The binder covered a surface at the N-terminal end of the target sequence, a DUF4097 domain-containing protein from Myxococcaceae. This surface consisted of short, valine-rich β-strands and their connecting loops, with several basic side chains among the hydrophobic ones. All structures and binding effects described here were computed, and none was measured.

Target sequence: MRFSVKVPRGARLEVATVGGPVTVTGVAGAQTLATVSGRVEVSGSEERLDVSTVNGAVALAPRKVVTTSVSTVNGDVRLKLPARADVRLEFNTVGGRFNDSPARLGGREQAYGAGTHAVEVSTVGGSLSVQP

Starting minibinder, 70 residues: MKYTPEEFNEAFQKLVKKNLKSDDYTLTVTPFEDEDEDEDGAYLIPEDDDGVIEETLEADASGTFKFILN

This is the structural model for those sequences.
Amino acid sequence: MRFSVKVPRGARLEVATVGGPVTVTGVAGAQTLATVSGRVEVSGSEERLDVSTVNGAVALAPRKVVTTSVSTVNGDVRLKLPARADVRLEFNTVGGRFNDSPARLGGREQAYGAGTHAVEVSTVGGSLSVQP
Amino acid sequence: MKYTPEEFNEAFQKLVKKNLKSDDYTLTVTPFEDEDEDEDGAYLIPEDDDGVIEETLEADASGTFKFILN
């Protein structure tokens, strides 16, 4: 079963699901996405992203990175930054890995460009991969 | 016809309810490509179901749109 929905480009979205995958492409308004186990994919975003899940994987490829928050228990997070990203990335975890390395003191923060916009990723066991 | 956010959310819930066969569903959200003429809104299109009537939901530009899927 698929739900394909068109919204105004500047729409604000609130999504709550249990298991079905969620894909949001090209929507420029702020987005709040909450799942239990459904995978979340967001691309082409231009405003704040707040993503919360328990076990669902999260893949974000924003067109413009503004304040971003991802919280999960065990879901892995992939973040593809745009070519001119200007972000300060903070990763907090109990047992997750950052780009295939254990998180450690000093390895939990990383700046891109001038580090203007905050990106926070918090997990318990989920890992974070950032590209490039 | 354009929906307010509350009207859209209610209509979307009715559409979800009408299709209660599975928790194996996908939600895809995209913007209108053209504001006026080439846009009929979203369709619910099951790939293997013949005879399902396509329903179009259009949302107004203002407000927050909620997608609640159980």

Each step applied one or two substitutions to the template, the best design up to that point, and was compared with it.

## Step 1: A42L and P46I

Both substitutions lay in binder strand 2, where A42 grazed target K6 and P46 rested on target M1. Predicted affinity was higher, and both entered the template. L42 packed against target V7, R9 and V27, I46 against target F3, and their backbones hydrogen-bonded to V7 and F3, respectively. Removing proline frees a backbone NH and may have helped strand pairing, although this step did not separate the two contributions.

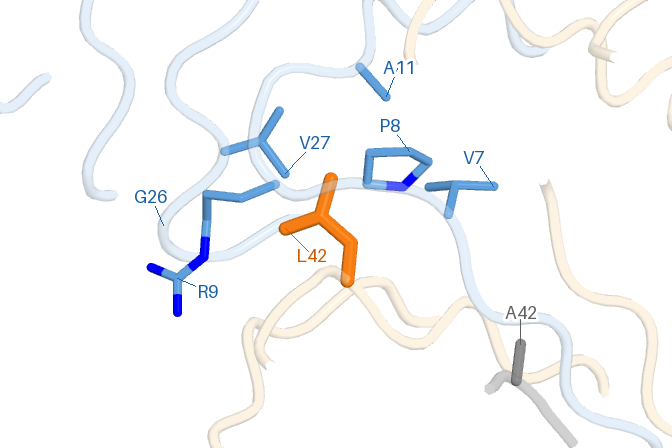
A42L, with the old side chain gray, the new one orange, and target residues including V7, R9 and V27 blue. Dashes in these pictures mark polar contacts in a single prediction; a bond that most other predictions lack is treated as absent in the text.

## Step 2: L69K

Near the binder's C-terminus, L69 contacted target T17 and made a backbone hydrogen bond to target A16. Lysine lowered predicted affinity. The variant could not be placed reliably, so the cost of exchanging a hydrophobic contact for a charge remained an inference.

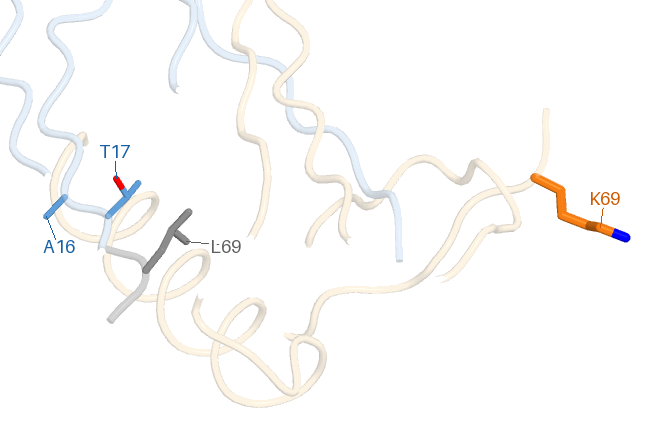
L69K beside target A16 and T17.

## Step 3: F12V and F65Y

Binder F12, in helix 1, lay against target F3 and V5, while F65, in strand 4, covered target V7, P8 and A11. The pair gave lower predicted affinity. Y65 kept the phenylalanine's contacts, but V12 only brushed target V5. Lost helix packing was a plausible cause, though a penalty from the tyrosine hydroxyl could not be excluded.

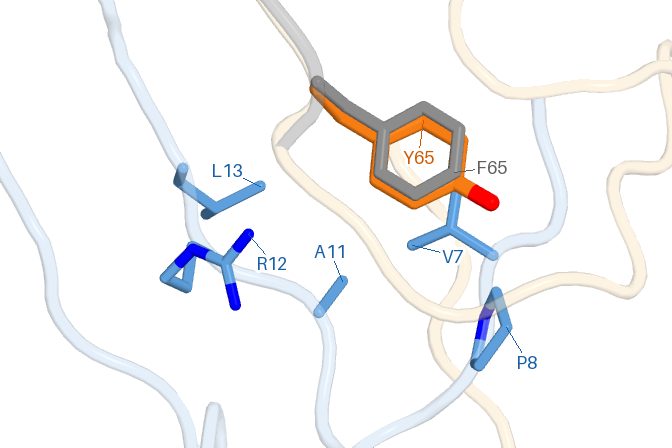
F65Y among target V7, P8, A11, R12 and L13.

## Step 4: L42A

This substitution restored alanine where binder L42 touched target V7, R9 and V27, leaving I46 in place. Predicted affinity was far lower, and no dependable binding arrangement emerged. The leucine therefore mattered in this template, probably by anchoring strand 2 between the target's valines.

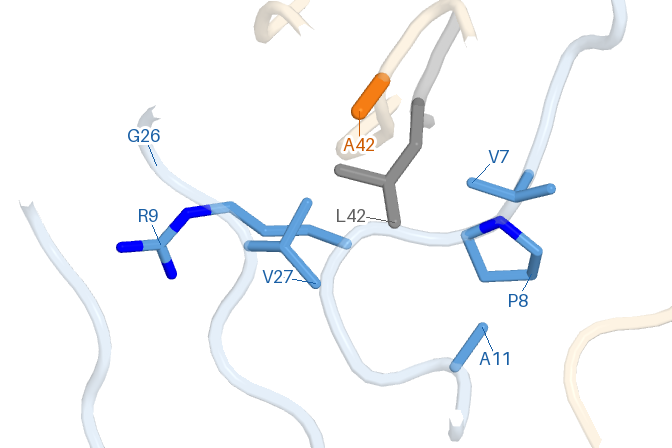
L42A with target residues including V7, R9 and V27.

## Step 5: F65I and L69F

Binder F65 sat on target V7, P8 and A11, and L69 on target T17. With both replaced, predicted affinity fell sharply. Neither new side chain could be located with confidence. Isoleucine may have covered the ring's site poorly, or phenylalanine may have been too bulky at position 69.

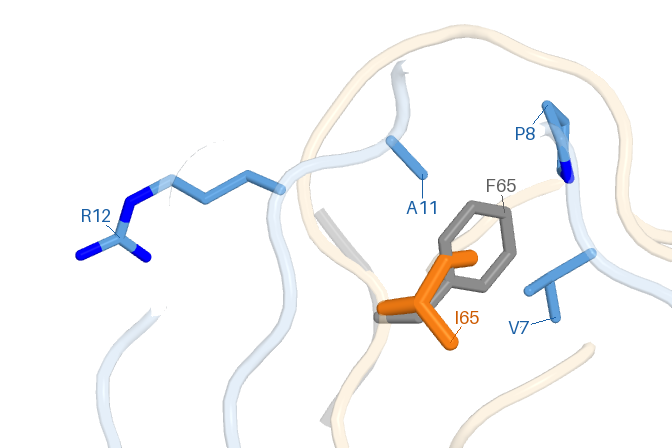
F65I near target V7, P8, A11 and R12.

## Step 6: L27Y and D50M

In binder strand 1, L27 packed against target V15 and V22, whereas loop residue D50 hardly reached target M1. The variant had much lower predicted affinity and an uncertain placement. Crowding of the valines by tyrosine seemed the likelier explanation, but neither substitution was tested alone.

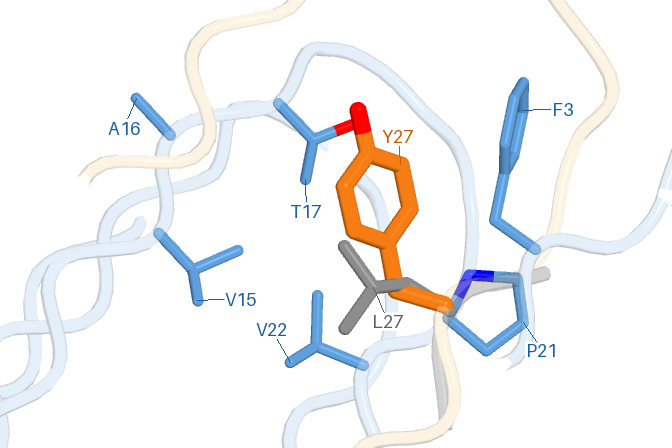
L27Y with target residues including F3, V15 and V22.

## Step 7: N19Y and T30K

Binder N19, in helix 1, and T30, in strand 1, made marginal contact with target M1 and T25, respectively. Predicted affinity was essentially unchanged, and the template was retained. The new side chains remained just as peripheral, which probably explained the tolerance.

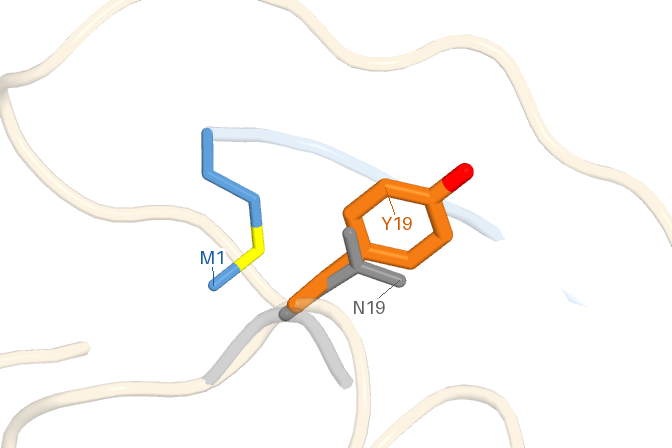
N19Y next to target M1.

## Step 8: L44I

L44, in binder strand 2, met target V5 through both packing and a backbone hydrogen bond. Isoleucine raised predicted affinity and was carried forward. I44 kept those interactions and also reached target V7, while binder I45 gained contact with target S4 and some contacts elsewhere were lost. The preference of β-branched residues for strands may have added to the benefit.

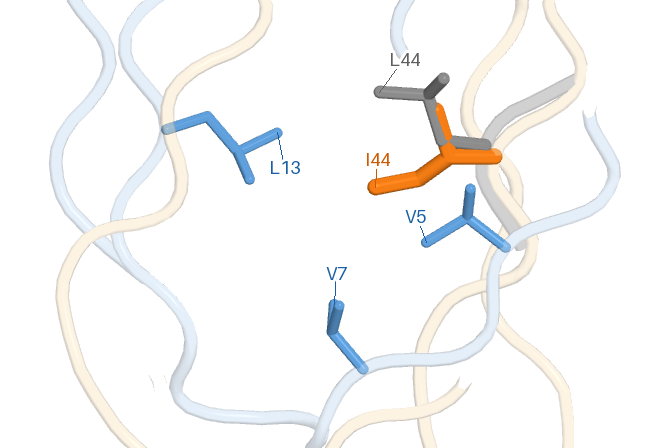
L44I against target V5, V7 and L13.

## Step 9: Y43D and S62E

Binder Y43, in strand 2, leaned on target K6, and loop residue S62 skimmed target P8, G10 and A11. Predicted affinity rose, so both substitutions joined the template. D43 formed a salt bridge with target K6, E62 packed against target P8 and G10, and binder E54 gained a salt bridge to target R2. Acidic groups plausibly suited this basic stretch, although the gain could not be assigned to either substitution.

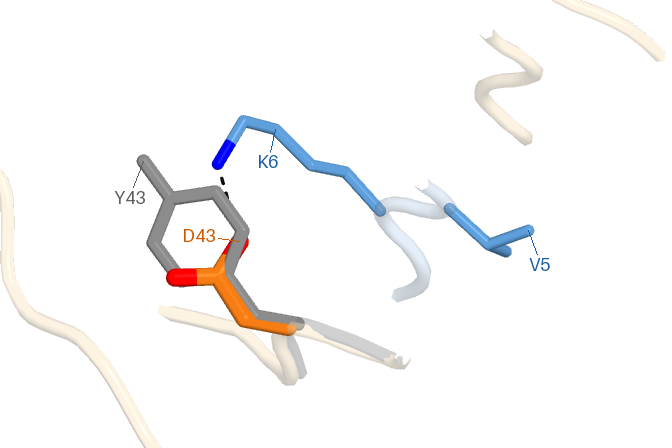
Y43D alongside target V5 and K6.

## Step 10: Y25F

Binder loop residue Y25 lightly touched target M1, G20 and P21. Removing its hydroxyl led to lower predicted affinity. F25 made only faint contact with target G19, G20 and P21, and binder E55 lost its packing on target M1. These small changes did not clearly explain the result.

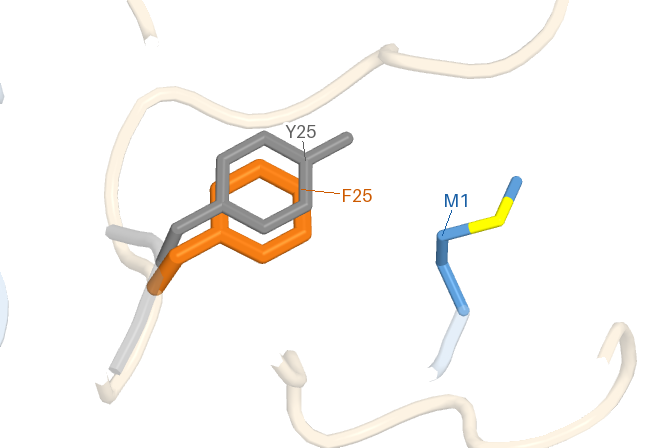
Y25F near target M1.

## Step 11: L42A and A59K

Binder L42 now contacted target V7, P8, R9 and V27, and A59, in strand 3, shared a backbone hydrogen bond with target K6. Predicted affinity was lower. The binder shifted, leaving A42 in glancing contact with target V5, K6 and V7, and K59 without a steady partner. Loss of the leucine anchor probably contributed, as in step 4.

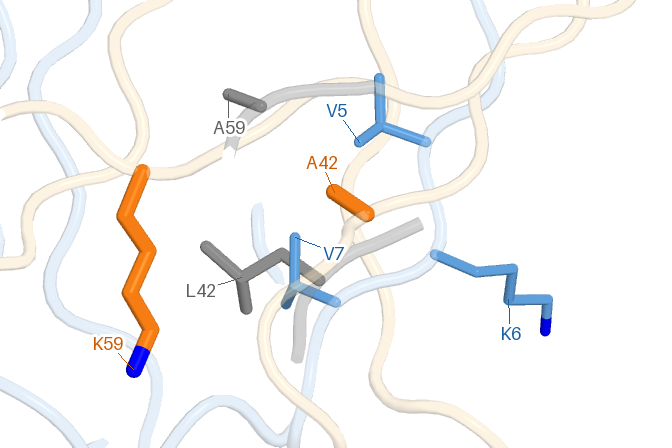
L42A and A59K with target V5, K6 and V7.

## Step 12: T56E

T56, in binder strand 3, scarcely touched target S4. Glutamate left predicted affinity about the same, and the template stayed as it was. E56 was similarly peripheral, and the salt bridge from binder E54 to target R2 disappeared without evident cost.

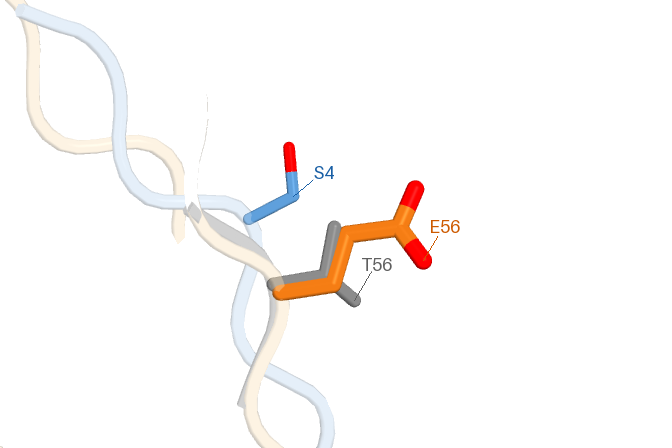
T56E beside target S4.

## Step 13: L20K and T56E

Binder loop residue L20 had no consistent target contact, and T56 again lay at the fringe of target S4. Together the substitutions gave higher predicted affinity, and both were kept. Neither position gained a contact, although binder A59 now packed against target V7. Because T56E alone had been neutral, the gain pointed to L20K, by itself or in concert with E56. Lysine may have suited an exposed loop better, but the contacts did not establish this.

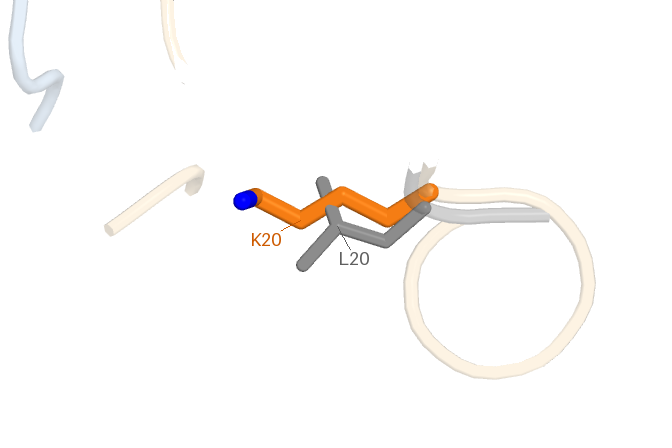
L20K, with no target residue close enough to be drawn.

## Step 14: D24L and L57V

Binder D24, in a loop, rested on target G19, and L57, in strand 3, paired with the backbone of target S4 and K6. Predicted affinity dropped. Both positions kept their interactions, and V57 added packing on target F3 and V5, but binder V16, I53 and A59 lost packing on target F3, M1 and V7, respectively. The rearrangement may have cost more than the new contacts supplied.

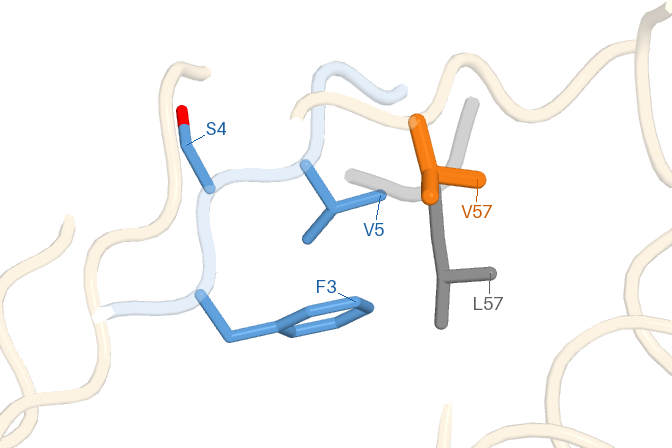
L57V facing target F3, S4 and V5.

## Step 15: L27M and T30D

In binder strand 1, L27 lay against target V15 and V22, and T30 just reached target T25. There was no appreciable change in predicted affinity, and neither substitution was adopted. M27 preserved the leucine's packing and backbone bonds, while D30 stayed marginal. Flexible methionine apparently fitted a space that tyrosine may have overfilled.

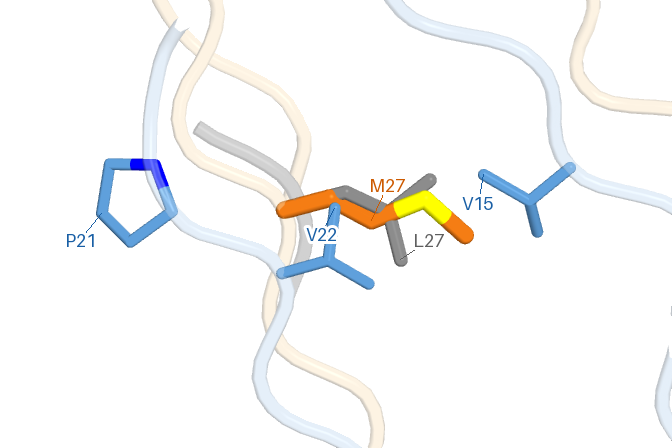
L27M with target V15, P21 and V22.

## Step 16: L42Q and E55D

Binder L42 packed against target V7, R9 and V27, while E55, in strand 3, touched target F3 and paired with the backbone of target R2 and S4. Predicted affinity was far lower. Q42 contacted only target P8, D55 had no lasting contact, and binder strand 1 made new backbone bonds to target M1 and F3. A polar amide probably suited the leucine's site poorly, and aspartate's low strand propensity may have compounded the loss.

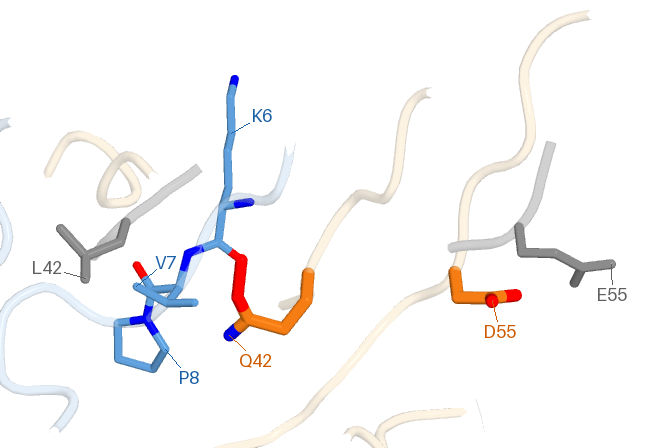
L42Q and E55D with target K6, V7 and P8.

## The final design and the target's preferences

The best design came from step 13 and carried L20K, A42L, Y43D, L44I, P46I, T56E and S62E. Its predicted affinity was far higher than that of the starting design, and its interface was modelled with confidence.

Final sequence: MKYTPEEFNEAFQKLVKKNKKSDDYTLTVTPFEDEDEDEDGLDIIIEDDDGVIEEELEADAEGTFKFILN

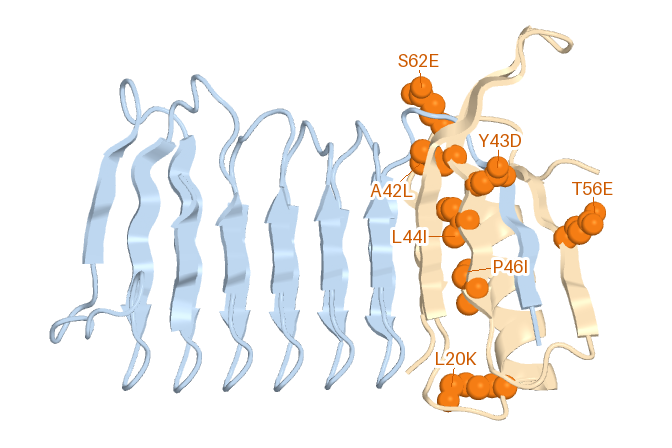
The final complex, with the target pale blue, the binder pale orange, and side chains that differ from the start as orange spheres.

The predictions favored a binder that paired its strands with the target's backbone and packed hydrophobic side chains between them. Leucine at binder position 42, against target V7 and V27, had the clearest support, and isoleucine was preferred to leucine at 44. Binder F12 and I46 covered target F3, binder F65 covered target V7, P8 and A11, and leucine or methionine at 27 fitted target V15 and V22, although these positions were only varied in paired substitutions. Acidic residues facing target R2 and K6, and lysine at binder position 20, accompanied higher predicted affinity.

The predictions argued against small or polar residues at binder position 42, lysine at 69 and removal of the Y25 hydroxyl. Less directly, they also disfavored a smaller side chain at 12, aromatic rings at 27 or 69, and replacement of F65.